Side-chain swaps in a minibinder against an AbrB/MazE/SpoVT family protein

The target is an AbrB/MazE/SpoVT family DNA-binding domain-containing protein from Bacteroidales, possibly a single domain of it.

Target sequence: MKSILPNSRKHDISFHASGKIDISAHIARKLSLAPGDVIDIVQEYGEMYLYVKLRSGNYVGRHDGRVWATANGKGTFRTCSKALATAMLVAAGVNGRLRCPCGTEIERDNTKYITIIYRCSL

Starting binder sequence: SYVEEAARYIAEHEIKAAALGISEDDEFQIAAYLMDNGTEEELREFIRLIREGSAEELRAFLERILRKIRAQ

Predicted structure:
């Protein structure tokens, strides 16, 4: 099924060399992100999948990829993960910053995954 | 724990960076540091200042965190 708006490229998630990862409101809604959730990215057969690894609440300890809501009030989220950001930048072969659209949702074992289209440049 | 409590304050925007004259980029660095690497003492002080500190005291604390980050 293809979007009626086929020519729009959206910056659904971005990765920076600093470790900064920005998640659009669009993707946050698809994942039902809440402040304090932990996101992760897994690779399978050359594809990169974004998902929520831990839901917020009483999870103990530190987790790479814990998100916070941004101050703009528009439903965007941010996290810091040097490991995830570097892995995506290396996979895409770019320096500094990578802005990706995301693909369709896939559900497996009651977990929603969203593909990250990382080989797409402007 | 202090880690979870600090993360909750950060996740819910308790750092009022604009009101403290702290740039968005510096706010990111502070949030990332406290979430990922803040010592128990730093997290305890952060939580105390969020709850009951003055804006001046909180800003001074955050500037000290920034200096530490920049020294690394």
């Amino acid at each position: 099924m293809k979007s009626i708006l086929p020519n729009s490229r959206k910056h659904d998630i971005s990765f920076h060399a600093s470790g900064k990862i920005d998640i659009s409101a669009h993707i946050a809604r698809k994942l039902s992100l809440a402040p304090g959730d932990v996101i992760d990215i897994v690779q399978e057969y050359g594809e990169m999948y974004l998902y929520v690894k831990l839901r917020s609440g009483n999870y103990v300890g530190r987790h790479d990829g814990r998100v916070w809501a941004t101050a703009n009030g528009k439903g965007t989220f941010r996290t810091c993960s040097k490991a995830l950001a570097t892995a995506m930048l290396v996979a895409a072969g770019v320096n500094g910053r990578l802005r990706c659209p995301c693909g369709t949702e896939i559900e497996r074992d009651n977990t929603k995954y969203i593909t990250i289209i990382y080989r797409c440049s402007l | 724990s202090y880690v979870e409590e600090a993360a909750r304050y950060i996740a819910e925007h308790e750092i009022k960076a604009a009101a403290l004259g702290i740039s968005e980029d510096d706010e990111f660095q502070i949030a990332a540091y406290l979430m990922d690497n803040g010592t128990e003492e730093e997290l305890r002080e952060f939580i105390r200042l969020i709850r009951e500190g003055s804006a001046e005291e909180l800003r001074a604390f955050l500037e000290r965190i920034l200096r530490k980050i920049r020294a690394q």

All structures and binding changes described here come from a model's predictions for each variant, and none is measured.

Step 1. E4F and N37E are made together in the starting design, which is the first baseline, and predicted binding is much weaker. In the baseline, binder E4 on helix 1 rests against target V60, while binder N37 on helix 2 only grazes target R62. An aromatic ring beside a valine and an acid near an arginine both look plausible, yet the model finds no reliable placement for the variant. The loss cannot be assigned to either swap alone.

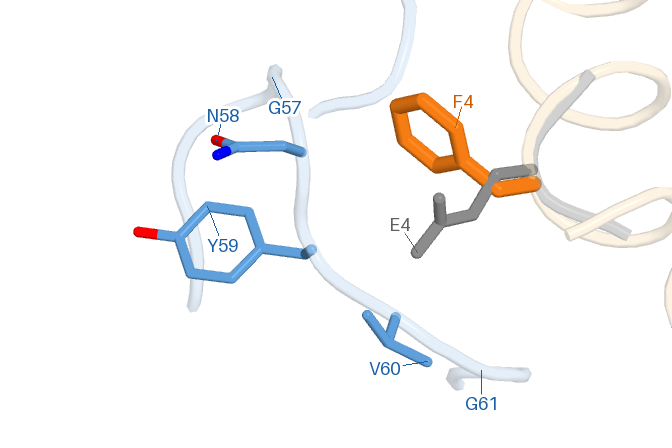
Binder E4F laid onto the baseline pose near target Y59, V60 and G61, with the old side chain in gray, the new one in orange and target residues in blue. Here and below, any dashes link polar atoms that lie close in one sampled model; the text goes by what most predictions agree on, which may be fewer bonds.

Step 2. The pair E12Y and N37Y is computed to be highly unfavorable. Both binder positions lie at the fringe of the interface, with E12 on helix 1 just brushing target P35 and N37 just reaching target R62. Tyrosine can stack against proline or arginine, but the variant has no dependable pose in which to look for such contacts. These faint original contacts do not explain so large a loss.

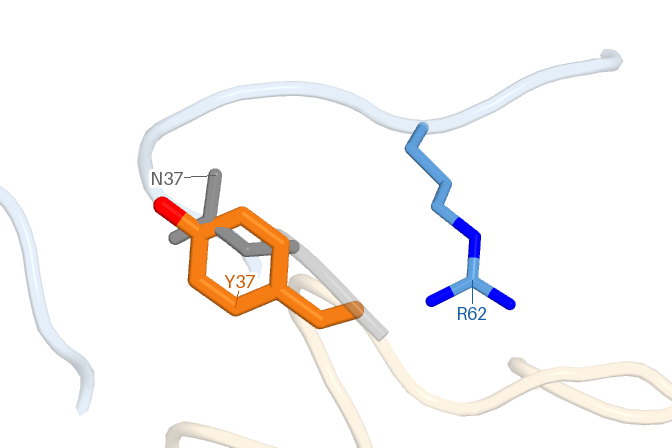
Binder N37Y beside target R62.

Step 3. A11K, in helix 1, is predicted to be strongly deleterious. Binder A11 nestles against target P35 and W68, and its backbone forms a hydrogen bond with the backbone of target A69. Such a bond requires the two chains to come close, which probably leaves little room for a long, charged side chain. With lysine here, the binder's position on the target becomes uncertain.

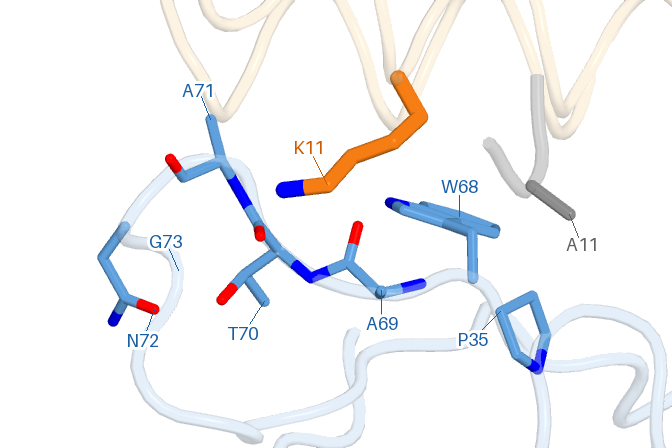
Binder A11K laid onto the baseline pose near target P35, W68 and A69.

Step 4. With E4Y and A32L, predicted binding is greatly reduced. Binder E4 ordinarily touches target V60, and binder A32 on helix 2 sits against target C80. Both swaps add bulk, and leucine may be too large for a space where a methyl group already reaches the target. No convincing complex emerges, however, and the two effects cannot be separated.

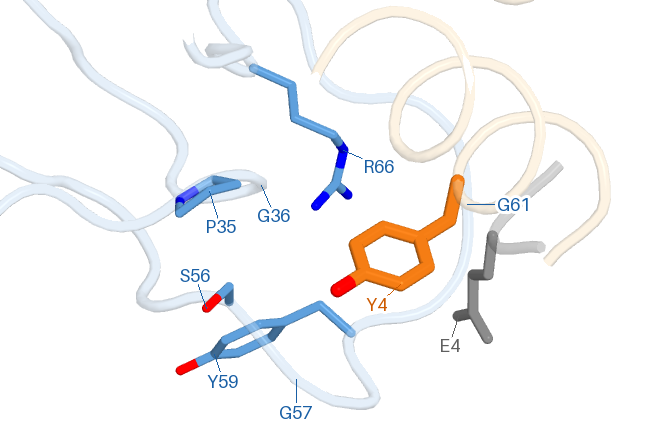
Binder E4Y laid onto the baseline pose near target Y59, G61 and R66.

Step 5. Predicted binding is weaker for F28I. Binder F28 projects from helix 2 onto a patch of target strand residues, K20, W68, R78 and C80, where its ring can meet a tryptophan and the long arms of two basic side chains. Isoleucine keeps the hydrophobic character but branches close to the backbone, and the model cannot place the variant with assurance. Hydrophobicity alone appears insufficient at this position.

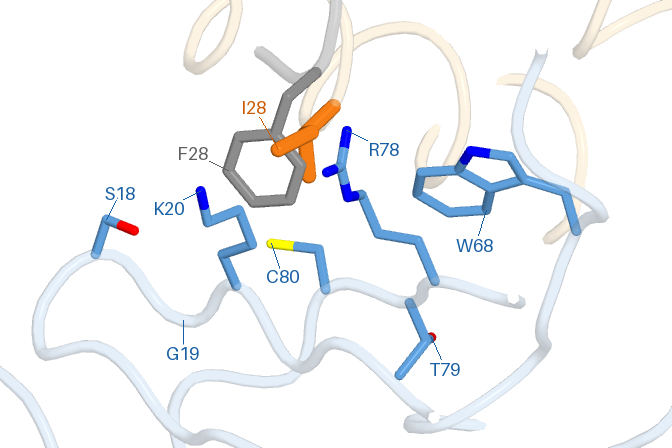
Binder F28I among target K20, W68, R78 and C80.

Step 6. G38P is computed to be unfavorable. Binder G38 lies in the loop after helix 2 and hydrogen-bonds to target R62 through its backbone. Glycine can adopt backbone angles that proline cannot, so the swap may distort the turn that presents this bond. The variant's pose is too uncertain to confirm that reading.

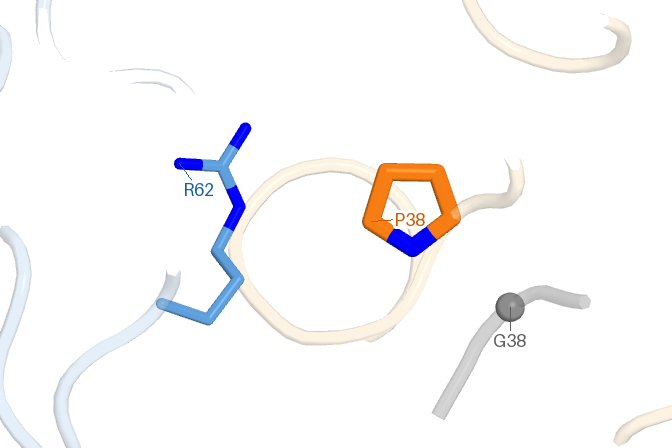
Binder G38P beside target R62.

Step 7. For F28M, predicted binding is far weaker. Methionine is unbranched and flexible, and might be expected to mold itself to target K20, W68, R78 and C80 in place of the ring. Instead the complex loses its defined arrangement. The original contacts do not show why methionine fares even less well than isoleucine.

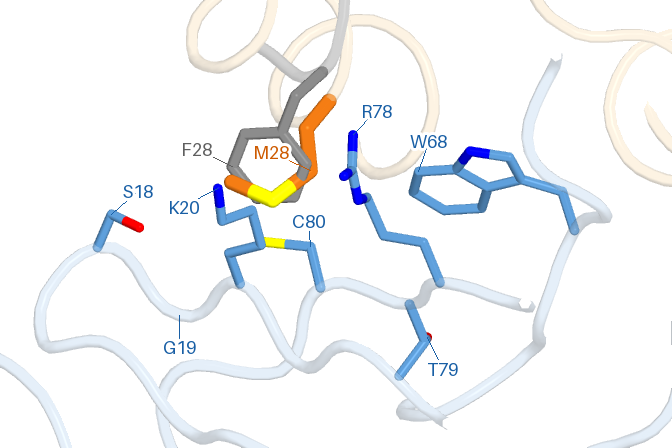
Binder F28M among target K20, W68, R78 and C80.

Step 8. A31L, in helix 2, is predicted to be deleterious. Binder A31 lies against target W68, and leucine keeps that contact, but the backbone hydrogen bond between binder A11 and target A69 disappears. The larger side chain may prop the binder slightly away from the target, so that a change on helix 2 costs a bond on helix 1.

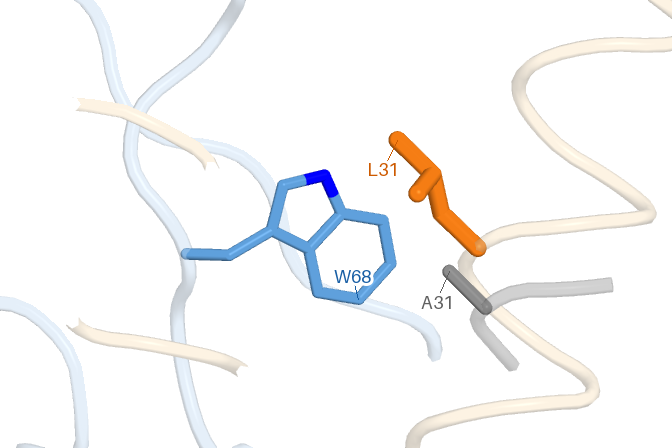
Binder A31L against target W68.

Step 9. Predicted binding is sharply reduced by A11I. Isoleucine is a reasonable chemical match for target P35 and W68, which binder A11 contacts, yet no trustworthy pose results. Since charged lysine and nonpolar isoleucine both do poorly, size is the likelier problem. Alanine presumably lets the binder's backbone approach target A69 closely enough to bond.

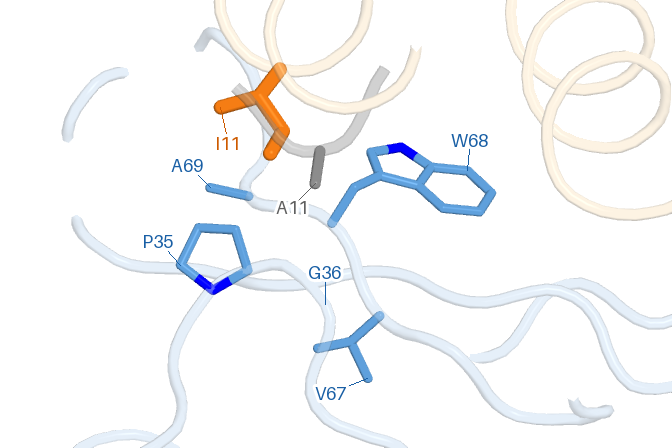
Binder A11I near target P35, W68 and A69.

Step 10. E4L combined with N37E is computed to be very unfavorable. Leucine offers target V60 an aliphatic partner, and glutamate again puts a negative charge near target R62, but the binding geometry is left unresolved. Every variant so far that makes binder position 4 more hydrophobic loses ground. Each also carries a second swap, so a need for glutamate there is not established.

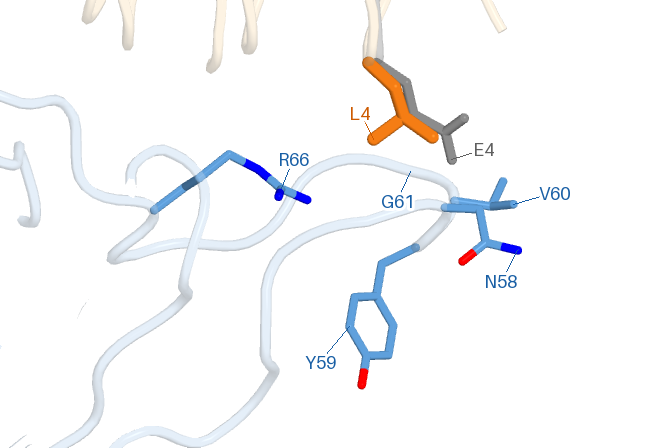
Binder E4L laid onto the baseline pose near target Y59, V60 and R66.

Step 11. Together, F28D and D36E are predicted to be strongly deleterious. The first trades the ring lying on target K20, W68, R78 and C80 for a short acid. The second lengthens binder D36, near the end of helix 2, whose backbone hydrogen-bonds to target R62. The nearby basic residues evidently do not guarantee a welcome for carboxylates, and the model settles on no clear pose. Either swap could be responsible.

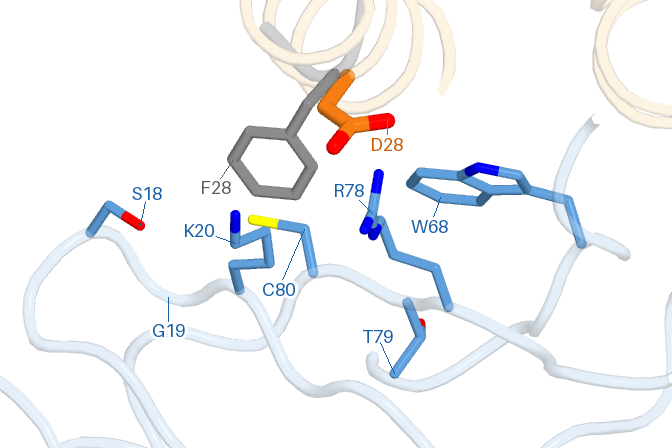
Binder F28D laid onto the baseline pose among target K20, W68, R78 and C80.

Step 12. Predicted binding is much weaker with A32D alone. The methyl group of binder A32 contacts target C80, a largely nonpolar neighbor. Aspartate would have to shed water there without an obvious charged partner, and it is also less suited to a helix. Either cost may account for the absence of a well-defined complex.

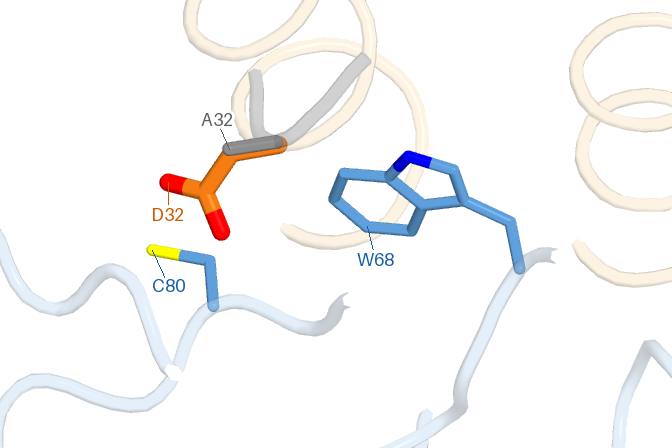
Binder A32D near target W68 and C80.

Step 13. With D36N, predicted binding is greatly improved. Binder D36 has only its backbone hydrogen bond to target R62. In its place, N36 lies against target H63, forms a backbone-to-backbone hydrogen bond with it, and also bonds to the backbones of target R66 and C80. Asparagine is about the size of aspartate but is neutral and can donate hydrogen bonds, which probably suits a site lined by backbone groups. The binder also shifts: its V3 moves from target R62 to R66, its A7 and R8 take over from A11 in touching target P35, and its E4 leaves target V60. D36N is carried forward as the new baseline.

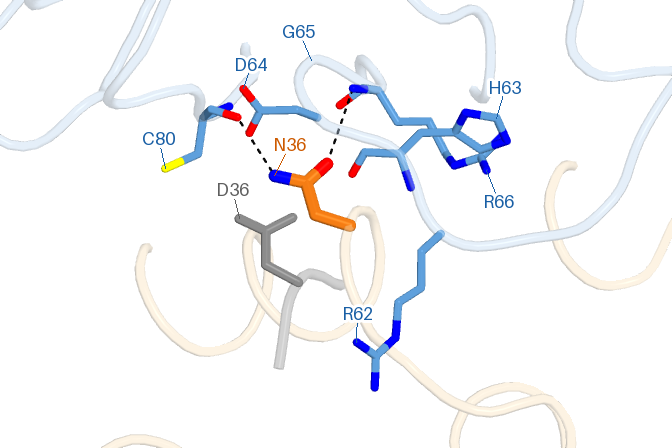
Binder D36N near target R62, H63, R66 and C80.

Step 14. R8N and F28D, added to the new baseline, are computed to be highly unfavorable. The first shortens binder R8 on helix 1, which now leans on target P35. The second again puts an acid on the patch around target W68, and the variant cannot be positioned reliably. Both variants containing F28D lose heavily, consistent with a penalty for burying charge there, although neither isolates it.

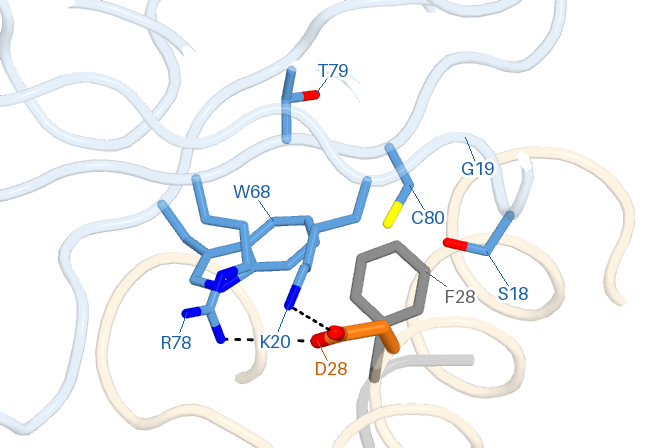
Binder F28D among target K20, W68, R78 and C80.

Step 15. E14Q is predicted to be neutral. Binder E14, in the loop after helix 1, hydrogen-bonds to target W68 and to the backbone of target A71, and also rests on A71. Glutamine keeps both A71 contacts and adds one with target T70, but loses the bond to W68. The gain and loss may offset each other, suggesting that the charge is dispensable in this baseline. E14 is retained.

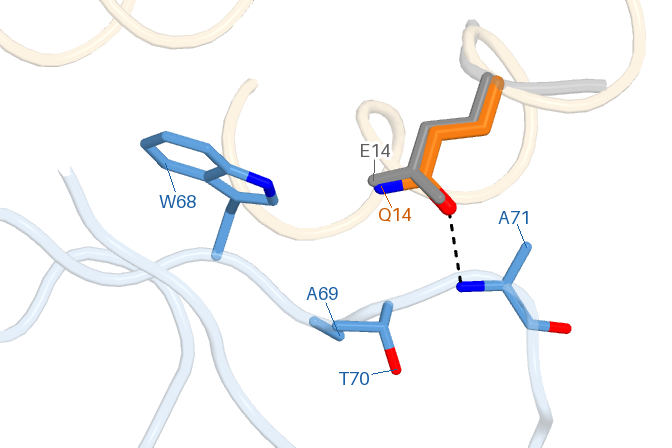
Binder E14Q near target W68, T70 and A71.

Step 16. Predicted binding is stronger with F28A and S54T. Binder A28 still reaches target K20, W68 and C80, giving up only target R78, while loop position 54 makes no lasting target contact as either serine or threonine. The binder moves again: its V3 returns from target R66 to R62, its E4 regains target V60, and its A7 meets target Y59 as A7 and R8 leave target P35. A methyl group may let helix 2 seat differently, in a way the mid-sized replacements do not. Those replacements come with different backgrounds or partner swaps, however, and F28A is not tested alone. Both swaps enter the baseline.

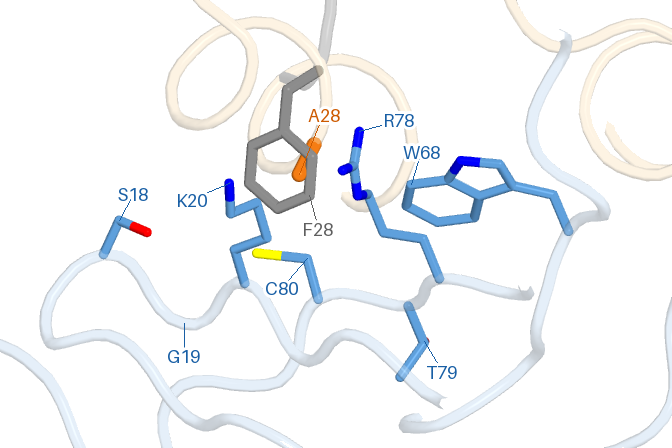
Binder F28A among target K20, W68, R78 and C80.

Step 17. I10L, in helix 1, is predicted to be severely deleterious. Binder position 10 contacts target W68 with either side chain, but the surrounding interface rearranges. Binder A11 and I15 gain contact with target A71, and binder E27 forms a salt bridge with target R78. Meanwhile, binder E4, R8 and A11 lose target V60, Y59 and P35, respectively. Moving the side-chain branch point may tilt helix 1 away from these residues, at a cost the new contacts do not repay. I10 is retained.

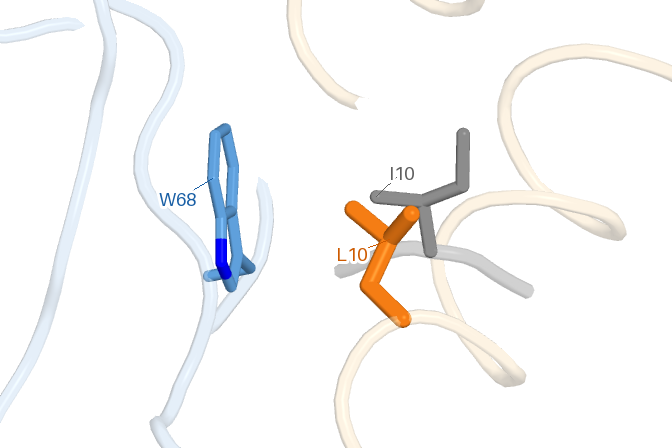
Binder I10L against target W68.

The best design overall comes from step 16 and carries F28A, D36N and S54T. Its interface is modelled with confidence, and its predicted binding is much stronger than that of the starting design.

Final binder sequence: SYVEEAARYIAEHEIKAAALGISEDDEAQIAAYLMNNGTEEELREFIRLIREGTAEELRAFLERILRKIRAQ

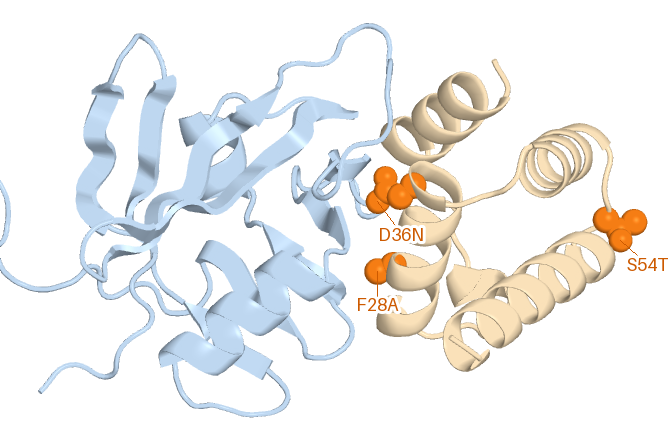
The final complex, with the target in pale blue, the binder in pale orange and the side chains that differ from the start as orange spheres.

The predictions favor a close, largely nonpolar fit around target W68 and C80. Binder I10, A11, A28, A31 and M35 surround W68, while binder A28 and A32 meet C80. Alanine is preferred at binder position 11, whose backbone bonds to target A69, and at positions 31 and 32. Isoleucine is preferred over leucine at position 10. At position 28, alanine is favored in the company of N36 and T54, whereas isoleucine and methionine fall short of the original phenylalanine.

At the end of helix 2, the predictions favor neutral asparagine at binder position 36 and glycine at 38, where the backbones of M35, N36 and G38 all bond to target R62. The additional contacts N36 makes in step 13 are absent from the final model, so its benefit may not depend on those particular bonds.

Around this core, binder V3 and E4 touch target R62 and V60, and binder A7, R8, A11 and E12 gather on target Y59. Binder E14 bonds to target W68, A71 and R78, although glutamine is tolerated there in an earlier baseline. Binder E24 and D25 form salt bridges with target K20, E24 also pairs with target R78, and binder D25 and Q29 bond to target S18. Most of these outer contacts are untested individually. Overall, the predictions favor keeping acids at this rim and avoiding added bulk at binder positions 11 and 31, aspartate at 32 and probably 28, and proline at 38.